# A nanobody against a MaoC-like domain, swap by swap

The surface covered by this nanobody was built mostly from loops, with hydrophobic side chains and exposed backbone flanked by arginines and lysines. It belonged to a MaoC-like domain-containing protein from a Myxococcales bacterium. All structures and binding outcomes here were computed, and none was measured in an experiment.

Target sequence: MSKDEFSEEQKVDRYRAVFYAGASGDFNPIHIDPSVGEKAGFGGPILHGLCTAAWMVDAVSRHVGDPRKIKSMRTRFSAPVRLGDRLSFKGTLQQENEDGTQTYGIEAVNQDDEAVLKRSTVTVGDV

Starting nanobody: DVQLVESGGGLVQPGGSLRLSCAASESISSDYAMAWYRQGPGEQRELVAVIYDEDNTQYADSVKGRFTISRDNAKNMVYLLMSNLRPEDTAVYYCNRDFSGPWGQGTQVTVSS

Predicted complex (target, then binder):
Amino acid sequence: MSKDEFSEEQKVDRYRAVFYAGASGDFNPIHIDPSVGEKAGFGGPILHGLCTAAWMVDAVSRHVGDPRKIKSMRTRFSAPVRLGDRLSFKGTLQQENEDGTQTYGIEAVNQDDEAVLKRSTVTVGDV
Amino acid sequence: DVQLVESGGGLVQPGGSLRLSCAASESISSDYAMAWYRQGPGEQRELVAVIYDEDNTQYADSVKGRFTISRDNAKNMVYLLMSNLRPEDTAVYYCNRDFSGPWGQGTQVTVSS
């Protein structure tokens, strides 16, 4: 019996936060100005949490084959994501719900094996 | 559309302590990174501390070892315990969800003899 699971890699390219800021309207200097990230103790800019969430949802969408099946998500941010990080997303089917939807558990770790998402979920169902 | 209300500020002598509180109008569970910022006179607002899931915390270099962020999800509260306060800690302190707006009114901390 095969397990319903998947994994995907995502590089956080050096321009990602600028592109996401333009798309979202979130220009908080913590995401853009290297000196702000240094003073805050991050060593540089950090990525918007919602950009990481979008990648989580994209990965599930590719796994189930149709983004319209995404019904809900819940993120649990456990550490900052920095520009230049390499994220590994791992998804596993955790629950088939009584209403016919299915819930995937998502974790994401960086290149240092530090979790940036823990116990996050995406629920999918019929269109 | 979460409303965040800061309190607990005041006048304190150098070396003193204060605990700030942030009350939220709706759940601020571990789903959100919660942060404290401060803005000194004529300065830009700067990040002071953040708390992630499972109480993973990060601090600005200027406050590391002196400040402690914590949360009480049952009460929808975030706290900042400030110890060994210095005049340069004088600022209006704001709490924040996910490093974005909206901002509350803040609470004034003044460290002066």

Numbering runs sequentially along each chain and follows no antibody scheme.

In the starting model, the binder's CDR2 lay along target residues F77 to P80 and reached F42, K118 and R119. D31 in CDR1 formed salt bridges with target R74 and R76, while F99 in CDR3 met target N28, I30 and I46. The framework added contacts with target N28, K39, A40 and F42. In each round, a script made swaps in the binder on top of the best design so far, the incumbent.

## Round 1: S30T and Q58N

The S30T/Q58N variant was predicted to bind the target better than the starting design. In CDR1, S30 had only grazed target R76 and F77, whereas T30 hydrogen-bonded to R76. In CDR2, N58 kept the glutamine's contact with target F42 and added a hydrogen bond to the backbone of A40, perhaps because the shorter amide fitted the spacing. Either new bond could have helped, and both swaps entered the incumbent.

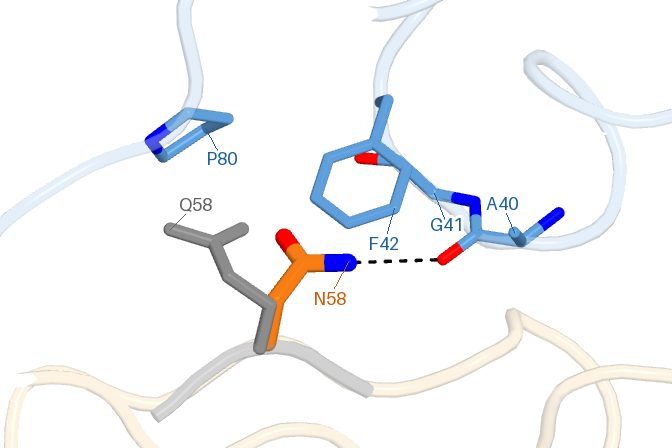
Q58N beside target A40, G41, F42 and P80, with the old side chain gray, the new one orange and target residues blue. These views use one predicted model apiece and draw its polar contacts as dashes; the text follows the consensus of the predictions, so the two can differ.

## Round 2: A33F and Y52T

Variant A33F/Y52T was predicted to lower affinity sharply, and it could not be placed reliably on the target. Binder Y52 had rested against target F77, S78, A79 and P80, a stretch that threonine is probably too short to cover. A33F also added bulk in CDR1, where alanine had just brushed target F77. The incumbent stayed.

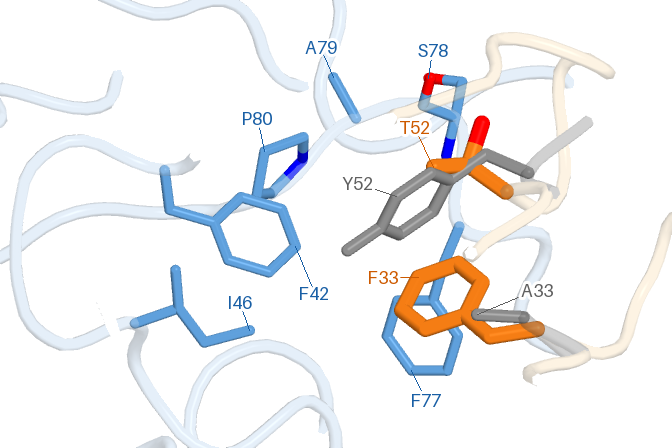
Y52T and A33F laid onto the earlier pose, with target F42, I46 and F77 to P80.

## Round 3: A33F and F99L

For the binder carrying A33F and F99L, modelled association was disfavored relative to the incumbent. F33 settled against target F77. L99 kept the backbone hydrogen bond to target N28 but lost the phenyl ring's contacts with I30 and I46, and binder V50 came away from target F42. The hydrophobic losses apparently outweighed the gain. Because F33 allowed a defined pose here, suspicion for round 2 leaned toward Y52T.

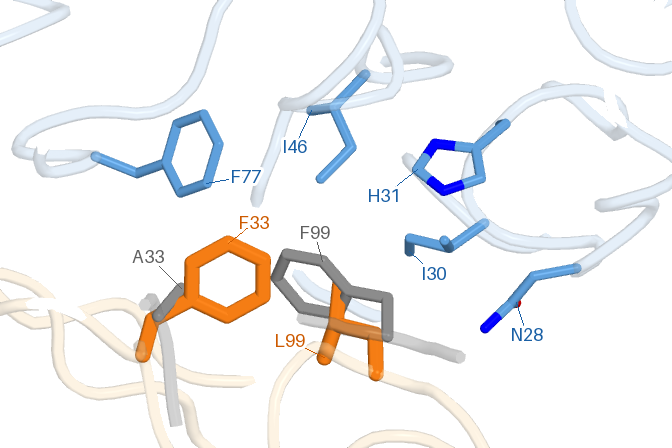
F99L and A33F with target N28, I30, H31, I46 and F77.

## Round 4: Y52S and N56R

The binder bearing Y52S and N56R was expected to engage the target far less tightly than the incumbent, and no dependable pose emerged. Serine removed the ring lying along target F77 to P80. Arginine replaced a compact amide, hydrogen-bonded to the backbone of target S78, with a long cation near an already basic surface. Either could have unseated CDR2.

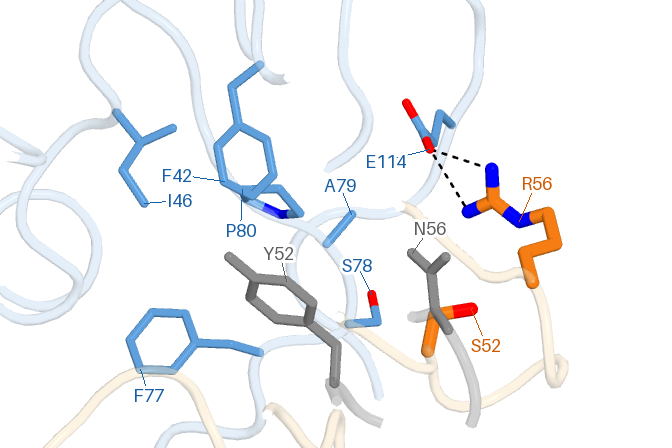
Y52S and N56R with target F42, I46, F77 to P80 and E114.

## Round 5: V50Y and F99R

The computed effect of V50Y with F99R on binding was strongly negative, and the binder's placement became uncertain. Binder V50 had touched target F42, where a tyrosine may have been too large. F99R put a charge in place of the ring that met target I30 and I46, probably a poor match for those nonpolar side chains.

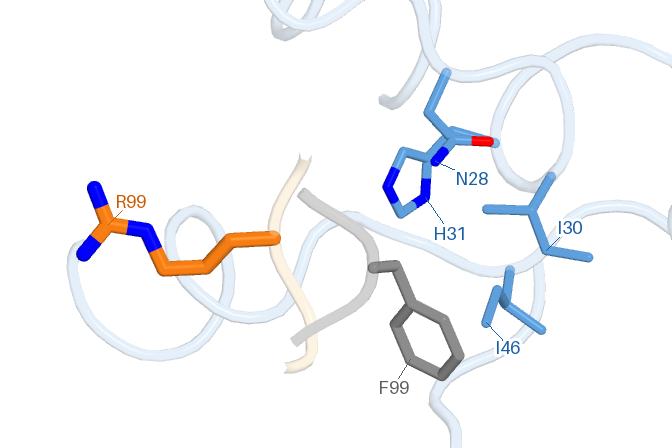
F99R laid onto the earlier pose, with target N28, I30, H31 and I46.

## Round 6: Y52N and N58Y

The complex with the Y52N/N58Y variant was predicted to be far weaker than the incumbent's. The binder shifted, so that N52 left target F77 to P80 and took over the A40 backbone bond and F42 contact formerly made by N58. Y58 moved to target V36. Binder D31 lost its salt bridge to target R74, and binder L47 and V50 lost target A40 and F42, respectively. The new contacts seemed poor compensation.

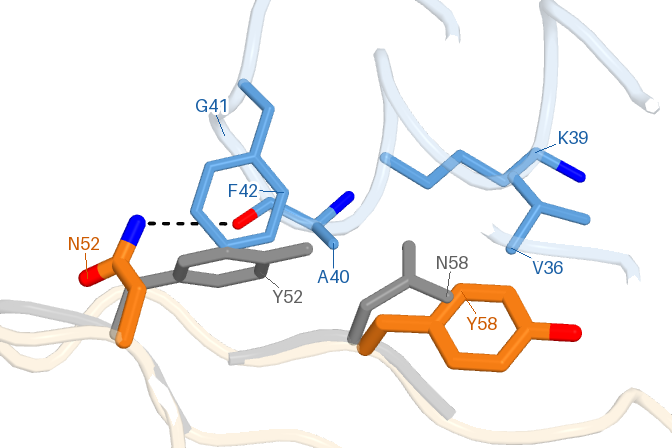
Y52N and N58Y with target V36 and K39 to F42, the old binder laid onto the new pose.

## Round 7: Y52S and E54K

With Y52S and E54K, the nanobody was predicted to bind much worse. Neither new residue held a lasting contact, whereas Y52 had covered target F77 to P80 and E54 had formed a salt bridge with target K118. The pose moved, breaking the links from binder D31, D53 and N56 to target R74, F77 and S78, respectively. Repulsion between the lysines may have compounded the loss of the ring.

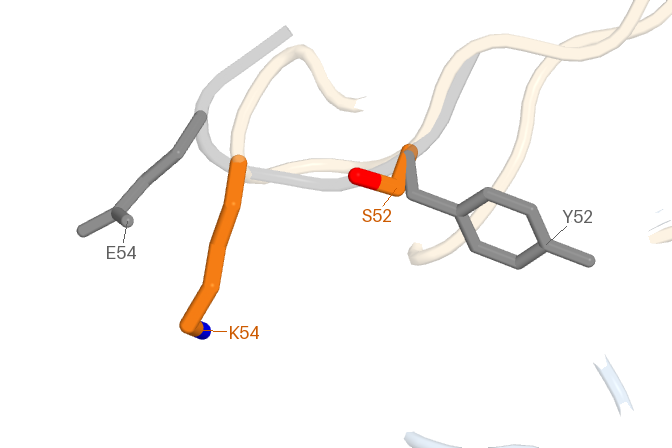
Y52S and E54K with the old binder laid onto the new pose and no target residue near enough to draw.

## Round 8: A33V and E54D

Variant A33V/E54D came out of the calculation as strongly affinity-lowering, with no trustworthy pose. Aspartate kept the charge of E54 but may have lacked the reach to meet target K118. Valine added a branch where A33 had skimmed target F77. The contacts did not explain so large a penalty for such modest changes.

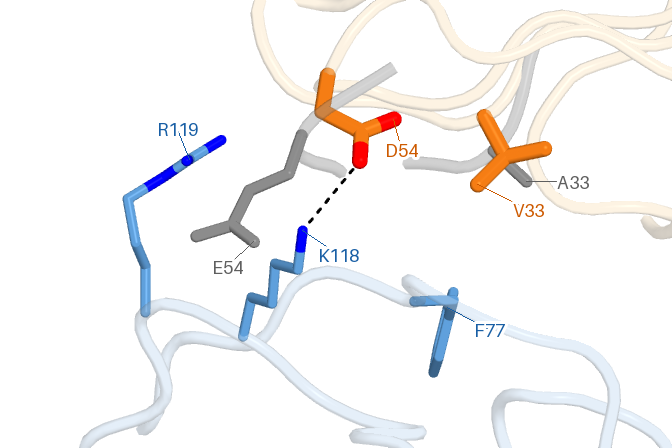
E54D and A33V with target F77, K118 and R119.

## Round 9: Y52F and D98Y

For the binder carrying Y52F and D98Y, predicted association was heavily disfavored, and its position was unresolved. Y52F kept the ring that had faced target F77 to P80 and removed only the hydroxyl. D98Y put a large aromatic in CDR3, where aspartate had scarcely reached target F77. Crowding there was plausible, but a role for the hydroxyl could not be excluded.

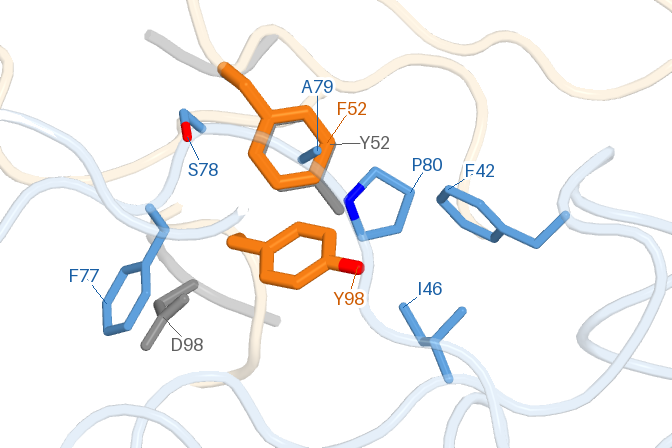
Y52F and D98Y with target F42, I46 and F77 to P80.

## Round 10: A33S and N58Q

The binder bearing A33S and N58Q was modelled as engaging the target much less tightly than the incumbent. S33 brushed target F77 as alanine had. The restored Q58 touched target G41 and F42, and hydrogen-bonded to the backbone of G41 instead of A40. Together with round 1, this suggested a preference for asparagine, although these small contact changes hardly accounted for the size of the drop.

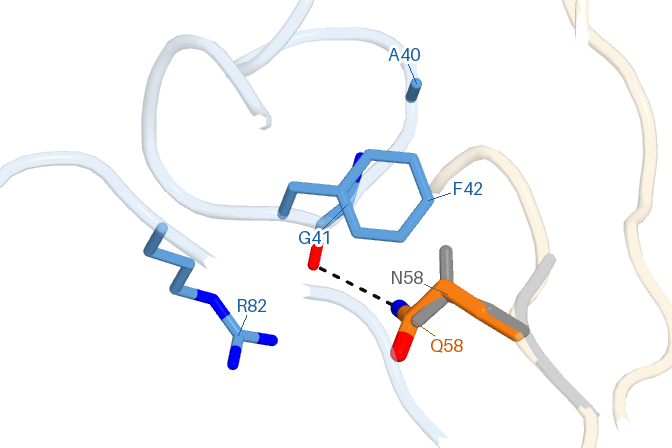
N58Q with target A40, G41, F42 and R82.

## Round 11: Y52V and D53W

The predicted effect of Y52V with D53W was strongly negative, and no credible binding mode appeared. Valine offered much less surface than tyrosine to target F77 through P80. Binder D53 had touched target S78 and made a backbone-to-backbone hydrogen bond with F77, a close approach that a bulky indole may have obstructed.

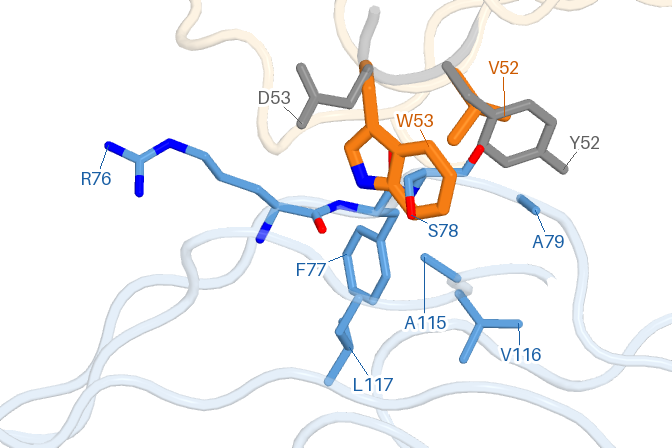
D53W and Y52V laid onto the earlier pose, with target R76 to A79 and A115 to L117.

## Round 12: Y52G and F99M

The Y52G/F99M complex was expected to hold together far less tightly than the incumbent's, and its geometry was uncertain. Glycine left no side chain to cover target F77 to P80. Methionine kept hydrophobic character for target I30 and I46 but lacked the flat, rigid face of F99. With both rings gone, their shares of the loss could not be separated.

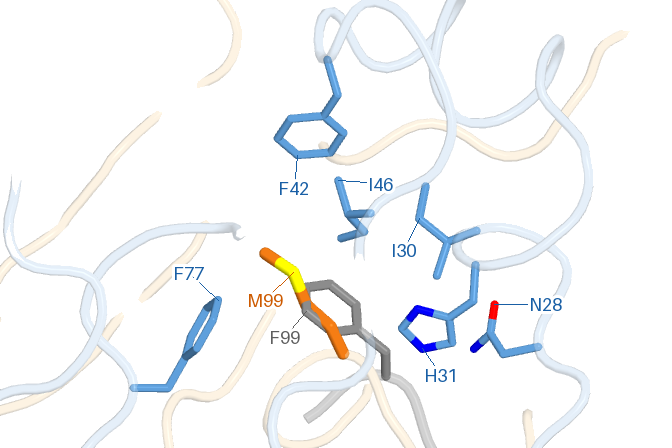
F99M with target N28, I30, H31, F42, I46 and F77.

## Round 13: T30D and A33K

The T30D/A33K variant was predicted to bind better than the incumbent. D30 gave up the threonine's hydrogen bond to target R76 and only skirted R74 and T75, though its negative charge may have suited the nearby arginines. K33 lay against target F77, which alanine had hardly reached, probably using the nonpolar stem of its side chain. Both swaps were carried forward, with the credit unresolved.

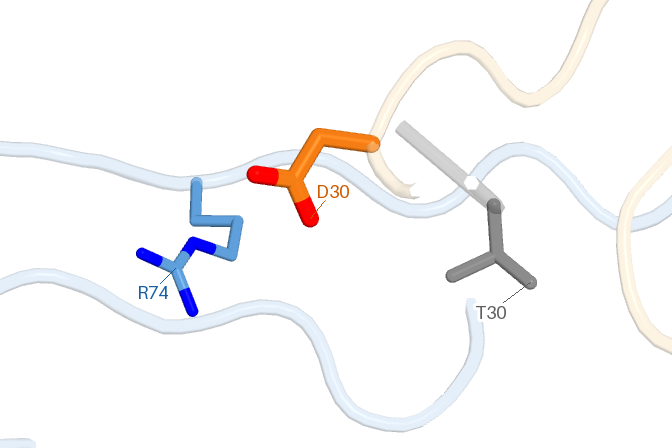
T30D near target R74, with the old binder laid onto the new pose.

## Round 14: Y52T and D53G

Variant Y52T/D53G was predicted to be strongly affinity-lowering and gave no reliable pose. Threonine again replaced the ring along target F77 to P80. Glycine removed the side chain of D53, which in the new incumbent touched target S78 and formed a salt bridge with R119. It may also have loosened the backbone that bonded to target F77.

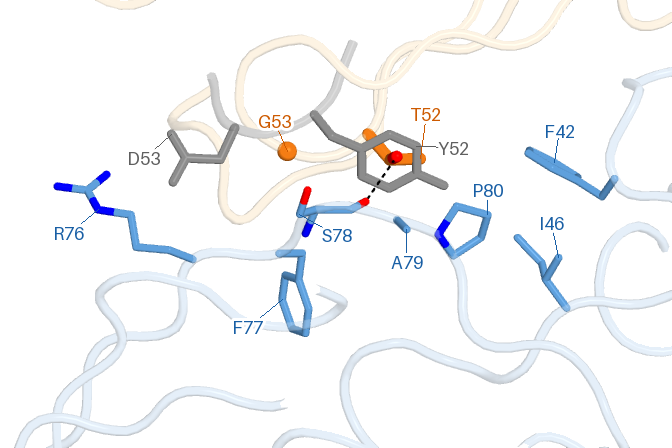
Y52T and D53G with target F42, I46 and R76 to P80.

## Round 15: D30S and F99I

For the binder carrying D30S and F99I, computed association was strongly disfavored relative to the incumbent. S30, now uncharged, lay at the fringe of target R76 and R119. I99 touched target N28 but lost both the backbone hydrogen bond to it and the contact with I46. Binder N56 gained a hydrogen bond to target E114, while binder D53 lost its backbone bond to F77. The lost backbone bonds offered a plausible explanation.

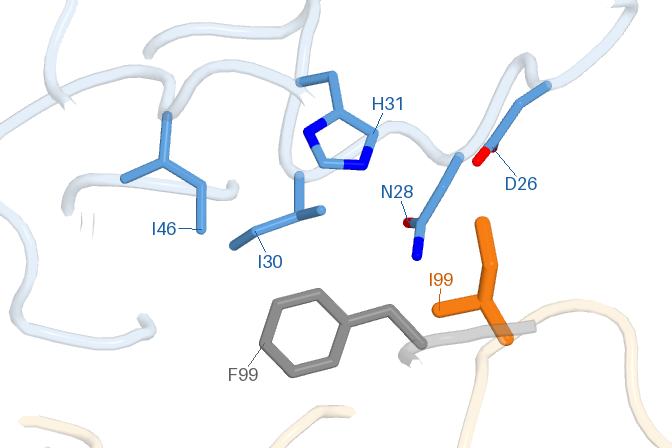
F99I with target D26, N28, I30, H31 and I46.

## Round 16: Y52R and Y59R

The binder bearing Y52R and Y59R was predicted to engage far less tightly than the incumbent and could not be positioned with confidence. Binder Y59 had been marginal, just reaching target A40 and G41, while Y52 had lain along F77 to P80. Arginine is large, but presumably a poor substitute for that ring, and the added positive charges may have been unwelcome on this basic surface.

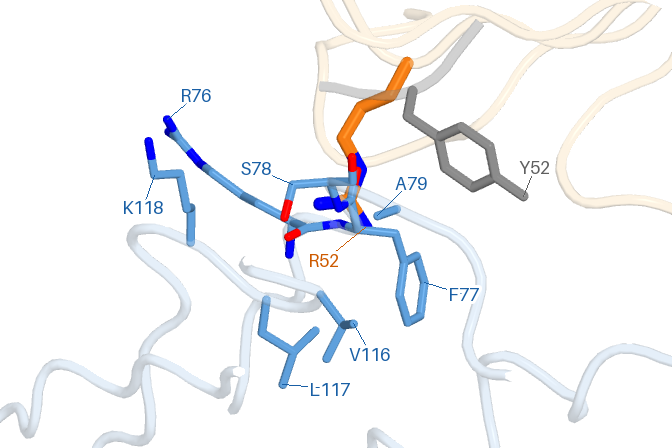
Y52R laid onto the earlier pose, with target R76 to A79 and V116 to K118.

## Round 17: Y52V and N56L

The modelled effect of Y52V with N56L was strongly negative, again without a settled pose. Leucine's side chain could not replace the hydrogen bond from binder N56 to the backbone of target S78. Valine probably left much of the same loop uncovered, so both swaps took away a hold on it.

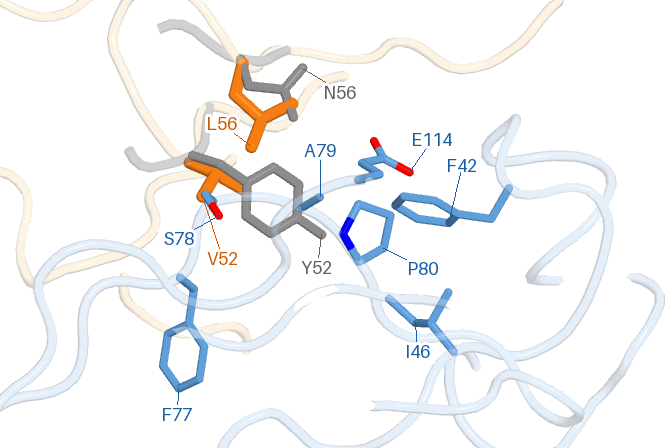
Y52V and N56L laid onto the earlier pose, with target F42, I46, F77 to P80 and E114.

## Round 18: Y52W and D53G

The complex with the Y52W/D53G variant was predicted to be about as tight as the incumbent's. W52 covered target F77 to P80 and extended to F42 and I46. G53 kept the backbone bond to target F77 but lost S78 and the R119 salt bridge. Elsewhere, binder D30 gained a salt bridge to target R76 and binder F99 regained target I30. However, binder E54 lost its bridge to target K118, and binder N58 and A60 both lost target A40.

The incumbent stayed. This variant differed from that of round 14 only at position 52, which isolated a large predicted advantage for tryptophan over threonine.

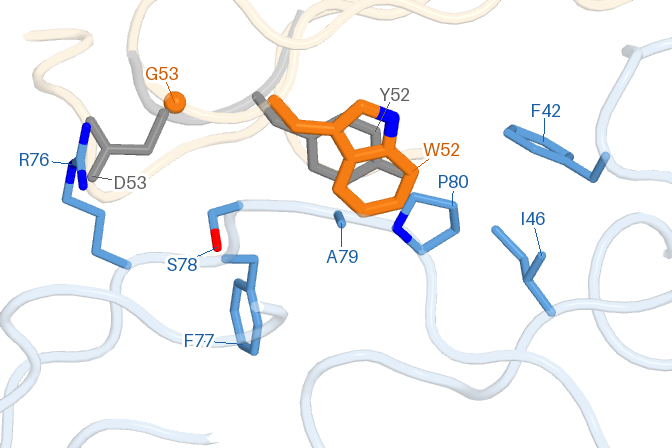
Y52W and D53G with target F42, I46 and R76 to P80.

## Round 19: Y32H and D53I

The Y32H/D53I variant was predicted to bind better than the incumbent. Neither tyrosine nor histidine at binder position 32 made a persistent target contact. I53 gave up the salt bridge to target R119, kept the backbone bond to F77, and nestled against R76, F77, S78 and K118. The nonpolar stems of arginine and lysine can make good partners for isoleucine, so this wider contact was the likelier source of the gain, though an indirect effect of H32 remained possible. Both swaps were kept.

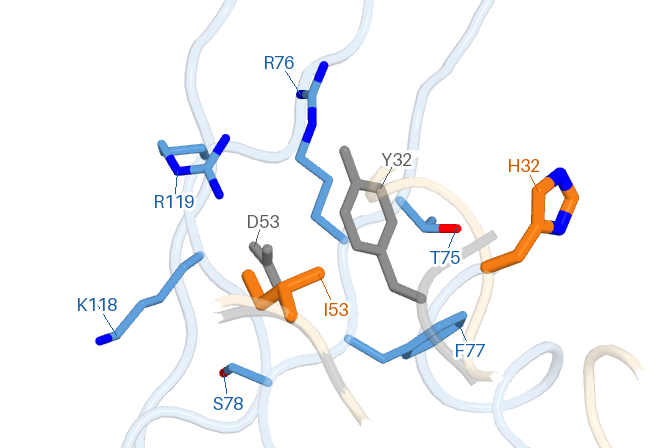
D53I and Y32H with target T75 to S78, K118 and R119.

## The resulting design

The round 19 variant was the best overall, with a confidently modelled interface and far better predicted binding than the start. It carried S30D, Y32H, A33K, D53I and Q58N.

Final nanobody: DVQLVESGGGLVQPGGSLRLSCAASESISDDHKMAWYRQGPGEQRELVAVIYIEDNTNYADSVKGRFTISRDNAKNMVYLLMSNLRPEDTAVYYCNRDFSGPWGQGTQVTVSS

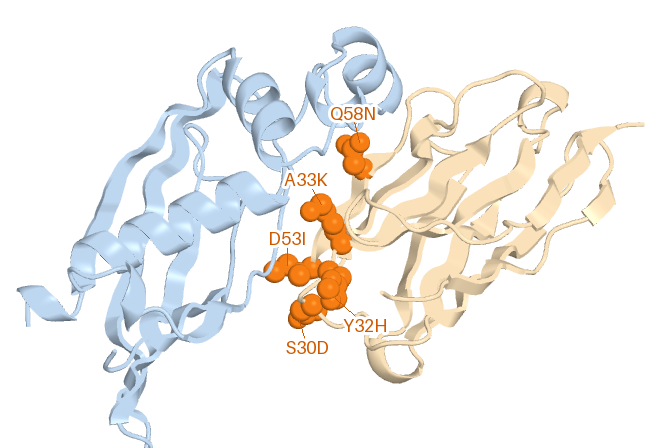
The whole final complex, with the target pale blue, the binder pale orange and the side chains that differ from the start as orange spheres.

## What this target wants from a binder

The predictions favored a large aromatic at binder position 52, lying along target F77 to P80. Tyrosine served, and tryptophan broke even alongside D53G. Beside it, the best design used isoleucine at 53, with its backbone bonded to target F77, and asparagines at 56 and 58 to reach the backbone of target S78 and A40.

They also favored keeping phenylalanine at binder position 99, against target I46 and backbone-bonded to N28, along with hydrophobic L47 and V50 over target F42. Acidic binder residues matched the basic edge: D31 paired with target R74 and R76, D30 with R119, and E54 with K118 and R119. Binder K33 was carried along, but had no clear contact in the final model.

The changes to avoid, on these predictions, were a non-aromatic residue at binder position 52, replacement of F99, a shorter or positive side chain at 54, and loss of either CDR2 asparagine. Because every swap came with a partner, these are patterns across variants, and the recurring ones at 52 and 99 have the most support.